Scientist: The binder covers a largely helical surface of PnuC, a nicotinamide riboside transporter, here from an uncultured Caudovirales phage. That surface has aromatic and aliphatic side chains alongside a cluster of charged ones.

The target sequence is: MKQTLTNWWFNTATWMRKDYEEWPLRFCLEISAWAGSVGCAFGMTYFLPNPPLLPLYSIWVCSTLVYAWAAWTRGSFGMLANYALLFCIDTVGLTKLVLEALK

The starting design, a 71-residue minibinder, is: SIEAMIILFILHLLAFYVDLEVNELDRQLRKNPDDEETAKKTEEKIIEATITNLTIRLVARAIVAEGQHNN

Predicted structure:
């Protein structure tokens, strides 16, 4: 158990350093997008039963777009397909929220 | 609920780790494009990332729906 956690920390630190060294701006944008996604998930839970879904989904769509862009710049076709799918799902959710708000 | 927040955070940590792992595997494939074992592992990890991210959406949607239903 302790050895497994140590391997996780070592791998995480090593891989983050490599990503930063490749392109510092992309790394920072990905970290920001990850933090935004975590914040959105917490916001949806913390403010129940009336979370402000419109702004939270807007942030989530932006975070997914950052990840899709990052995958494209890496040439990772598989990850681009993954984030494109997620972008579509998030955008459908956002569109429904916008349409409800216009009623 | 605190339990829902913990579940979502753990899922985000898993997604973050798998994303870093895929980036490392992609770096290895750029150095040695003929490494079929690394290519297969990369595909498996991309599927894991997709499942994890979909799970995050499903859990978040369920939490919001439950909160609104009980209102």

How does it sit?

Colleague: Its first helix runs across the target's W15, W34 and F42, and its second across M79, L86 and W60. All structures and binding outcomes here are computed predictions, not assay measurements. Each mutant is compared with the parent sequence, the best design so far, and replaces it only if predicted to bind better.

Scientist: Would N23->K/N53->L/R57->F likely compromise the binder's hold?

Colleague: Yes, the predicted hold weakens. The binder's R57 forms a salt bridge with target D90, hydrogen-bonds to T64 and rests against W60 and L86. Phenylalanine gives that up for contact with I89. The lysine gains salt bridges but sits near the target's positive R74, and the leucine broadens its contacts. Losing the arginine may be the main cost.

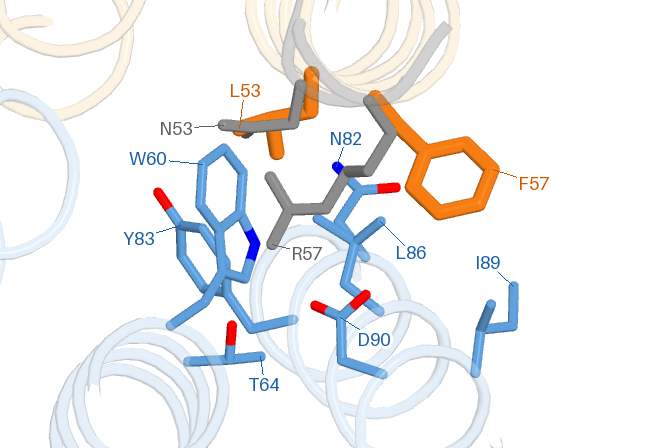
R57->F and N53->L near target W60, L86 and D90, with old side chains gray, new ones orange and target residues blue. In every panel, a dashed line is a polar contact in that particular model; only those that persist from model to model count as bonds in the text.

Scientist: Does binding get worse or better with A49->T?

Colleague: Most likely neither. Alanine and threonine both touch target M79, and the added hydroxyl finds no partner on the target.

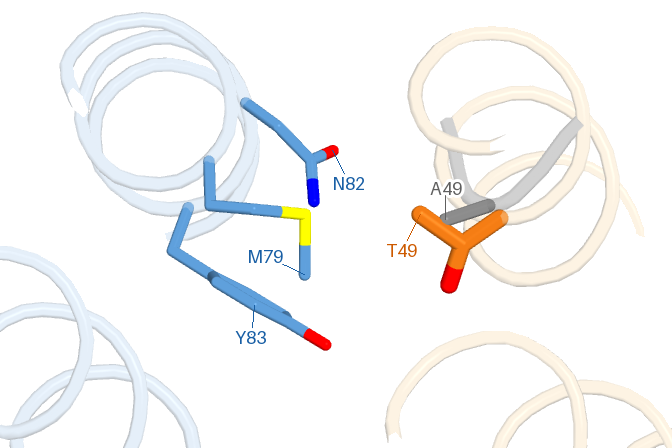
A49->T beside target M79, N82 and Y83.

Scientist: Is V22->T likely to make the binder stickier?

Colleague: No, likely unchanged. Threonine has nearly valine's shape and keeps its contact with target M79.

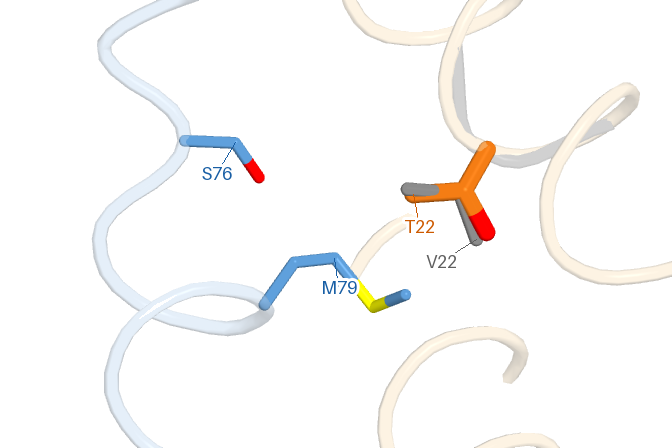
V22->T beside target S76 and M79.

Scientist: If E21->T/N53->V/I56->G were built, would it beat the parent sequence?

Colleague: Probably not; it is predicted to fall short. Threonine still meets target W15 and valine still meets L86, but glycine has no side chain to replace isoleucine against W60. It also tends to destabilize helices, making it a plausible culprit.

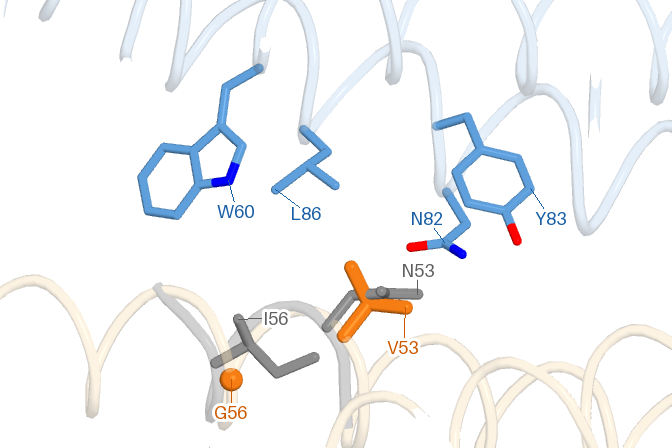
N53->V and I56->G near target W60 and L86.

Scientist: How does binding shift, if at all, with N23->Q/I46->D/I56->M?

Colleague: Downward, in the prediction. Glutamine trades a hydrogen bond to target D19 for one to R74. Aspartate loses the isoleucine's nonpolar contact with target M79, and methionine leaves W60, only grazing S37. Any of these could contribute.

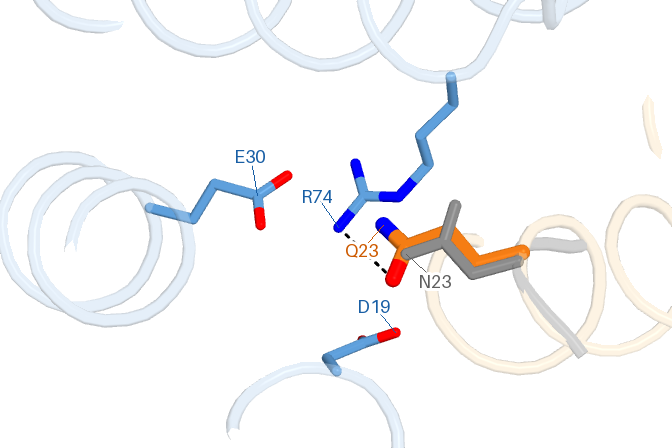
N23->Q among target D19, E30 and R74.

Scientist: Is H12->R/R27->G/Q68->E favourable or unfavourable?

Colleague: Unfavourable, as modelled. Arginine keeps the histidine's hydrogen bonds but no longer lies against target W34. Glycine removes salt bridges to target D19 and E22, and the binder's R30 loses its bridge to E22 too. Position 68 has little contact to lose, so the other substitutions seem likelier causes.

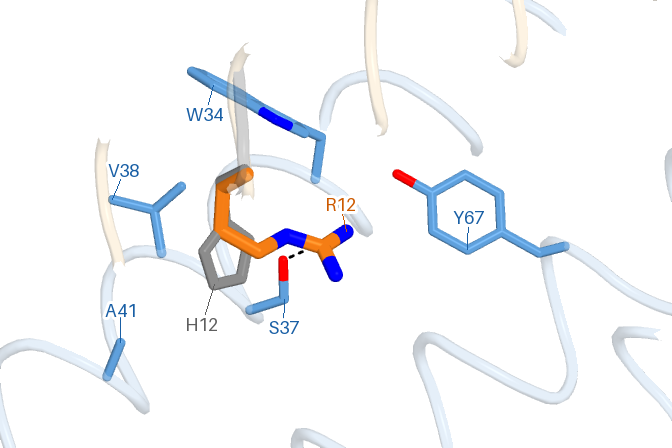
H12->R near target W34, S37 and V38.

Scientist: Would N71->G loosen the hold?

Colleague: Unlikely; it probably stays the same. The binder's last residue goes from resting on target P49 to brushing it, so that contact seems to matter little.

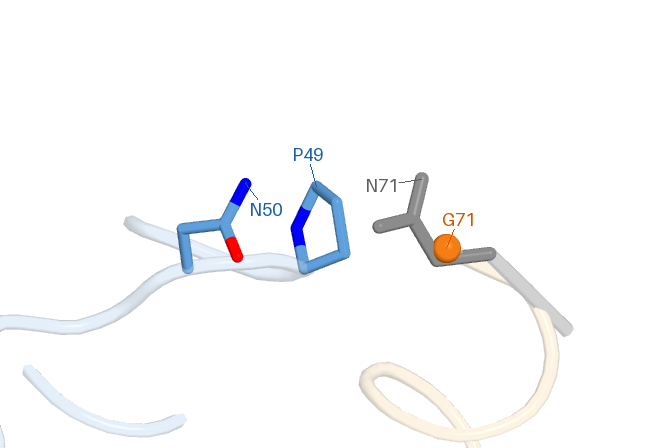
N71->G beside target P49 and N50.

Scientist: Is binding worse or better with F16->S/L20->F/V22->M/R57->K?

Colleague: Worse, most likely. The binder's F16 nestles among target M16, I31 and W34, whereas serine offers only a hydrogen bond to W34. The binder's H12 and L13 also lose their packing against that ring. Position 20 shifts its contacts, and 22 keeps target M79. Lysine retains the bridge to target D90 but loses T64 and L86. Reduced nonpolar burial may explain the drop.

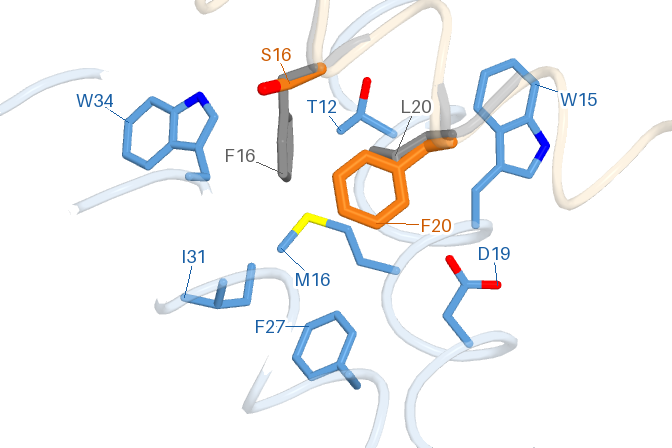
L20->F and F16->S near target W15, M16, I31 and W34.

Scientist: Is A60->L likely to make it stickier?

Colleague: Yes, likely stickier, and this becomes the parent sequence. Alanine hardly reaches target M44 and W60, while leucine settles against both and A41. As the only substitution, it earns the credit, presumably by filling a hydrophobic gap.

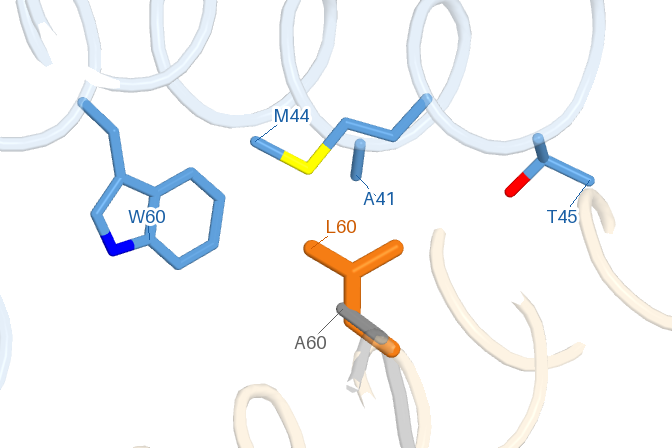
A60->L among target A41, M44, T45 and W60.

Scientist: Would E24->Y/R27->Y/G67->F outperform the parent sequence?

Colleague: Probably not; its predicted binding is weaker. The tyrosines give up salt bridges, from position 24 to target K18 and from 27 to target D19 and E22. Phenylalanine gains contact with target T45 and L48, apparently too little to compensate.

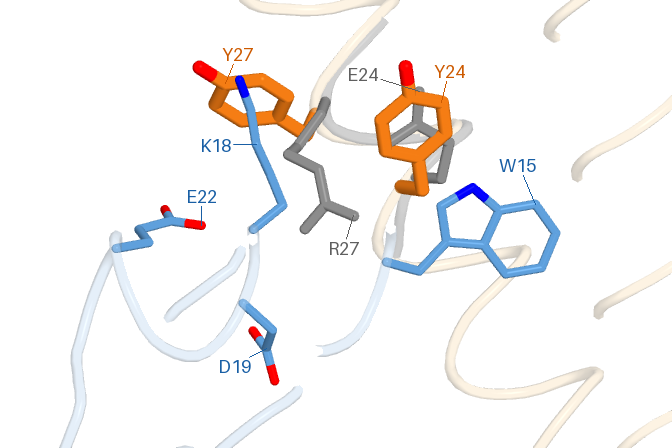
R27->Y and E24->Y near target W15, K18, D19 and E22.

Scientist: Which way does binding move with L14->Q/D19->E/N53->H/I63->T?

Colleague: It is predicted to move upward, and all these substitutions carry forward. Glutamate keeps the hydrogen bond to target Y83 and now also leans against it, despite the like charge of target E30 nearby. Histidine adds contact with Y83 while keeping L86. Position 14 makes no lasting contact, and 63 remains marginal. Better enclosure of Y83 may be the reason, though no substitution is isolated.

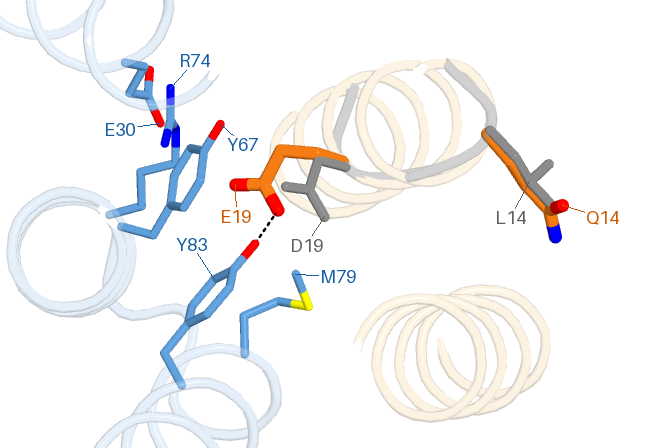
D19->E and L14->Q, with target E30, R74 and Y83.

Scientist: Is I2->K/V64->L/G67->A favourable or unfavourable?

Colleague: Favourable in the model, giving a new parent sequence. Alanine rests on target L48 and P49, which glycine only skims, and it suits a helix better. Leucine moves position 64 from target M44 and L48 to L53. Position 2 stays off the interface, and the binder's Q68 loses its hold on P49. With gains and losses mixed, the contacts don't single out a cause.

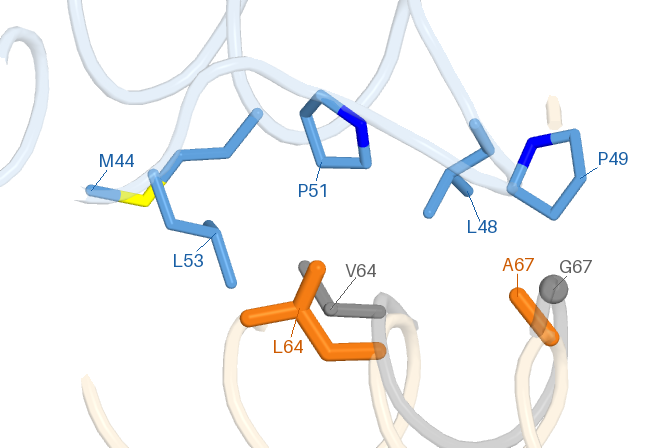
V64->L and G67->A near target M44, L48, P49 and L53.

Scientist: Would E19->R/E21->G/A49->L/R57->S compromise the hold?

Colleague: Yes, the predicted loss is large. The new arginine bridges to target E30 but abandons Y83. Glycine nearly loses target W15, leucine keeps M79, and serine preserves none of R57's contacts. Evidently, relieving a charge repulsion doesn't rescue this combination.

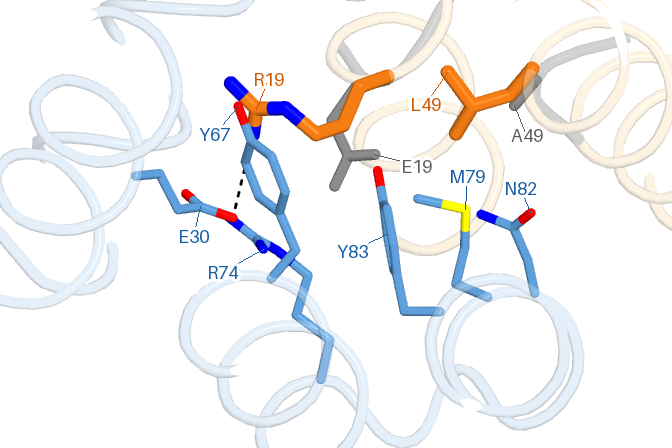
E19->R and A49->L near target E30, Y67, M79 and Y83.

Scientist: Does binding get worse or better with L8->H/N23->Q/E24->Q?

Colleague: Far worse, most likely. Position 23 again swaps its hydrogen bond from target D19 to R74, and neutralizing 24 removes the bridge to target K18. Histidine brings a polar ring against target A41. These are plausible costs, but they don't fully explain so large a drop.

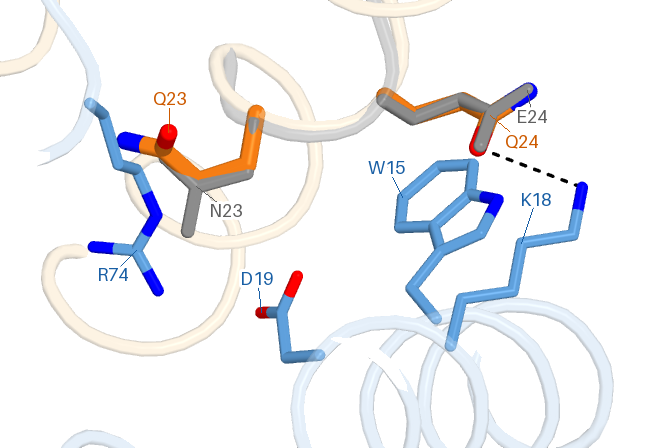
N23->Q and E24->Q near target W15, K18, D19 and R74.

Scientist: Is F9->V/E21->M/N23->S likely to be stickier?

Colleague: No, likely less sticky. Valine still touches target F42, methionine still touches W15, and serine hydrogen-bonds to both D19 and R74. The binder's R27 loses some contact with target E22, but the contacts offer no clear explanation.

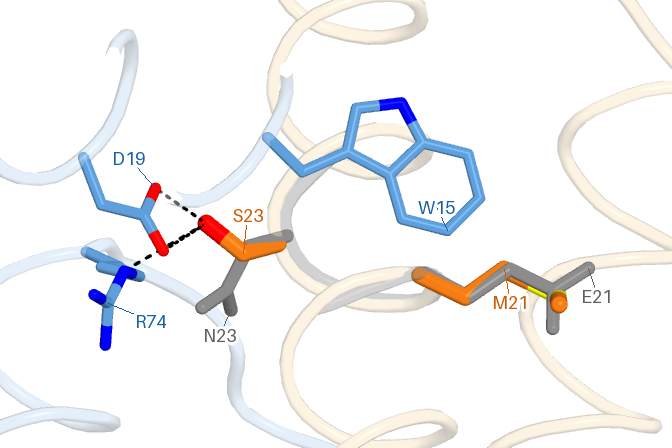
N23->S and E21->M near target W15, D19 and R74.

Scientist: Would M5->W/F16->R/R30->K/R57->W beat the parent sequence?

Colleague: Probably not; it is predicted to fall far short. Arginine at 16 puts a charge into a nonpolar site and loses target M16 and I31. Position 30 loses its bridge to target E22, and 57 exchanges its whole network for I89. Tryptophan at 5 moves off target T45 and Y46 toward V38 and A41. Several costs probably add up.

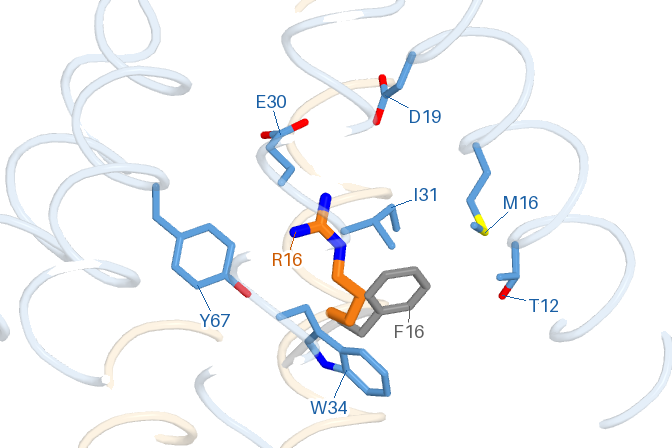
F16->R near target M16, I31 and W34.

Scientist: How does binding shift with A4->K/E24->D/D26->E/R57->Q?

Colleague: The expected shift is downward. Position 4 remains peripheral, aspartate keeps the bridge to target K18, and glutamate keeps the hydrogen bond to S76. Glutamine at 57 holds only a hydrogen bond to target D90, so the missing charge and reach look like the main loss.

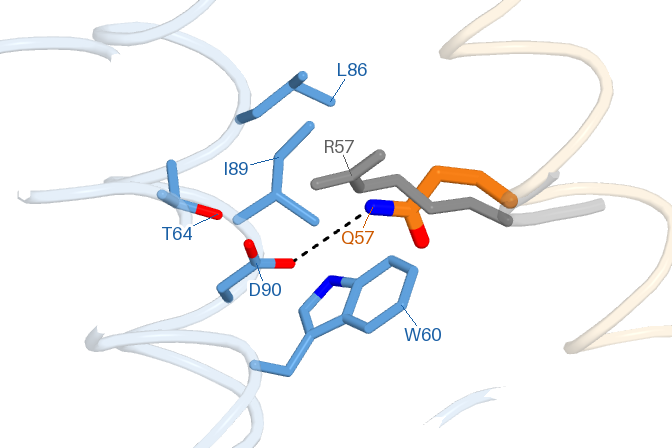
R57->Q near target W60, T64, L86 and D90.

Scientist: Is L8->V/F9->W/E21->D favourable or unfavourable?

Colleague: Strongly unfavourable, by prediction. Valine only grazes target A41, aspartate keeps W15, and tryptophan adds W34 and V38 to its contact with F42. The contacts don't explain the loss, though valine and aspartate both form helices less readily than the residues they replace.

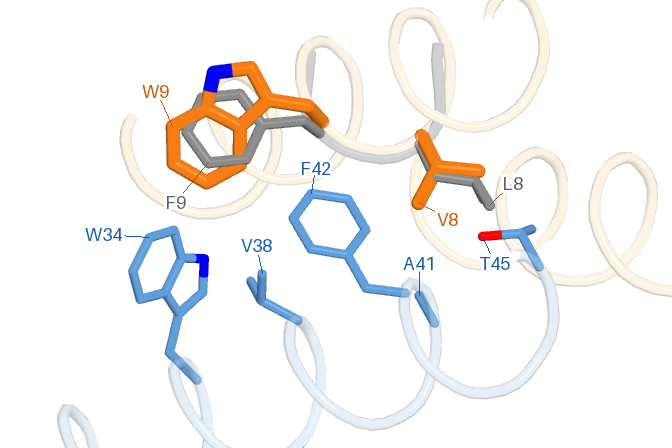
F9->W and L8->V near target W34, V38, A41 and F42.

Scientist: Which design comes out best overall?

Colleague: The one carrying I2->K/L14->Q/D19->E/N53->H/A60->L/I63->T/V64->L/G67->A. It is predicted to bind far better than the start, with a confidently modelled interface.

Its sequence is: SKEAMIILFILHLQAFYVELEVNELDRQLRKNPDDEETAKKTEEKIIEATITHLTIRLVLRATLAEAQHNN

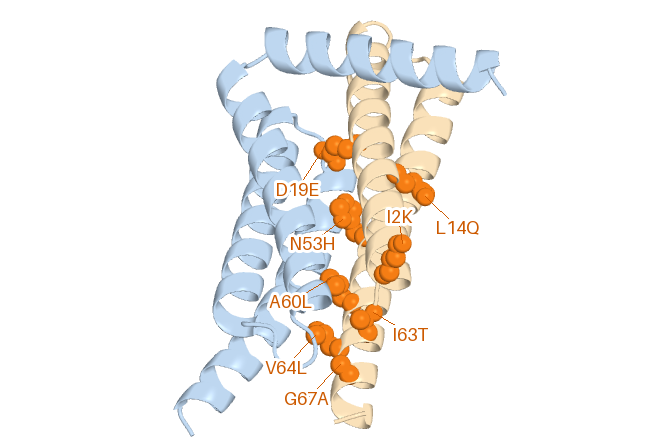
The final complex, with the target pale blue, the binder pale orange and side chains that differ from the start as orange spheres.

Scientist: So what does this target want from a binder?

Colleague: The predictions favor nonpolar side chains on its hydrophobic surface: the binder's M5 and F9 at target F42, F16 at I31 and W34, L20 at W15, I46 at M79 and I56 at W60. Leucine at 60 has the clearest support. Most other preferences are inferred from combined substitutions, including small A67 beside the target's P49 loop, H12 against W34, and E19 and H53 around Y83.

They also favor matched polar partners: the binder's E24 with target K18, N23 with target D19, R27 with target D19 and E22, and R30 with target E22. Arginine at 57 combines a bridge to target D90 with a hydrogen bond and nonpolar contact, and every mutant replacing it is predicted to bind worse. The same goes for the binder's E21 and N23, for less clear reasons.

The binder's positions 22 and 49 tolerate threonine, and 71 tolerates glycine. The predictions argue against polar residues at 16, glycine at helical contact positions, and giving up established salt bridges for aromatic bulk.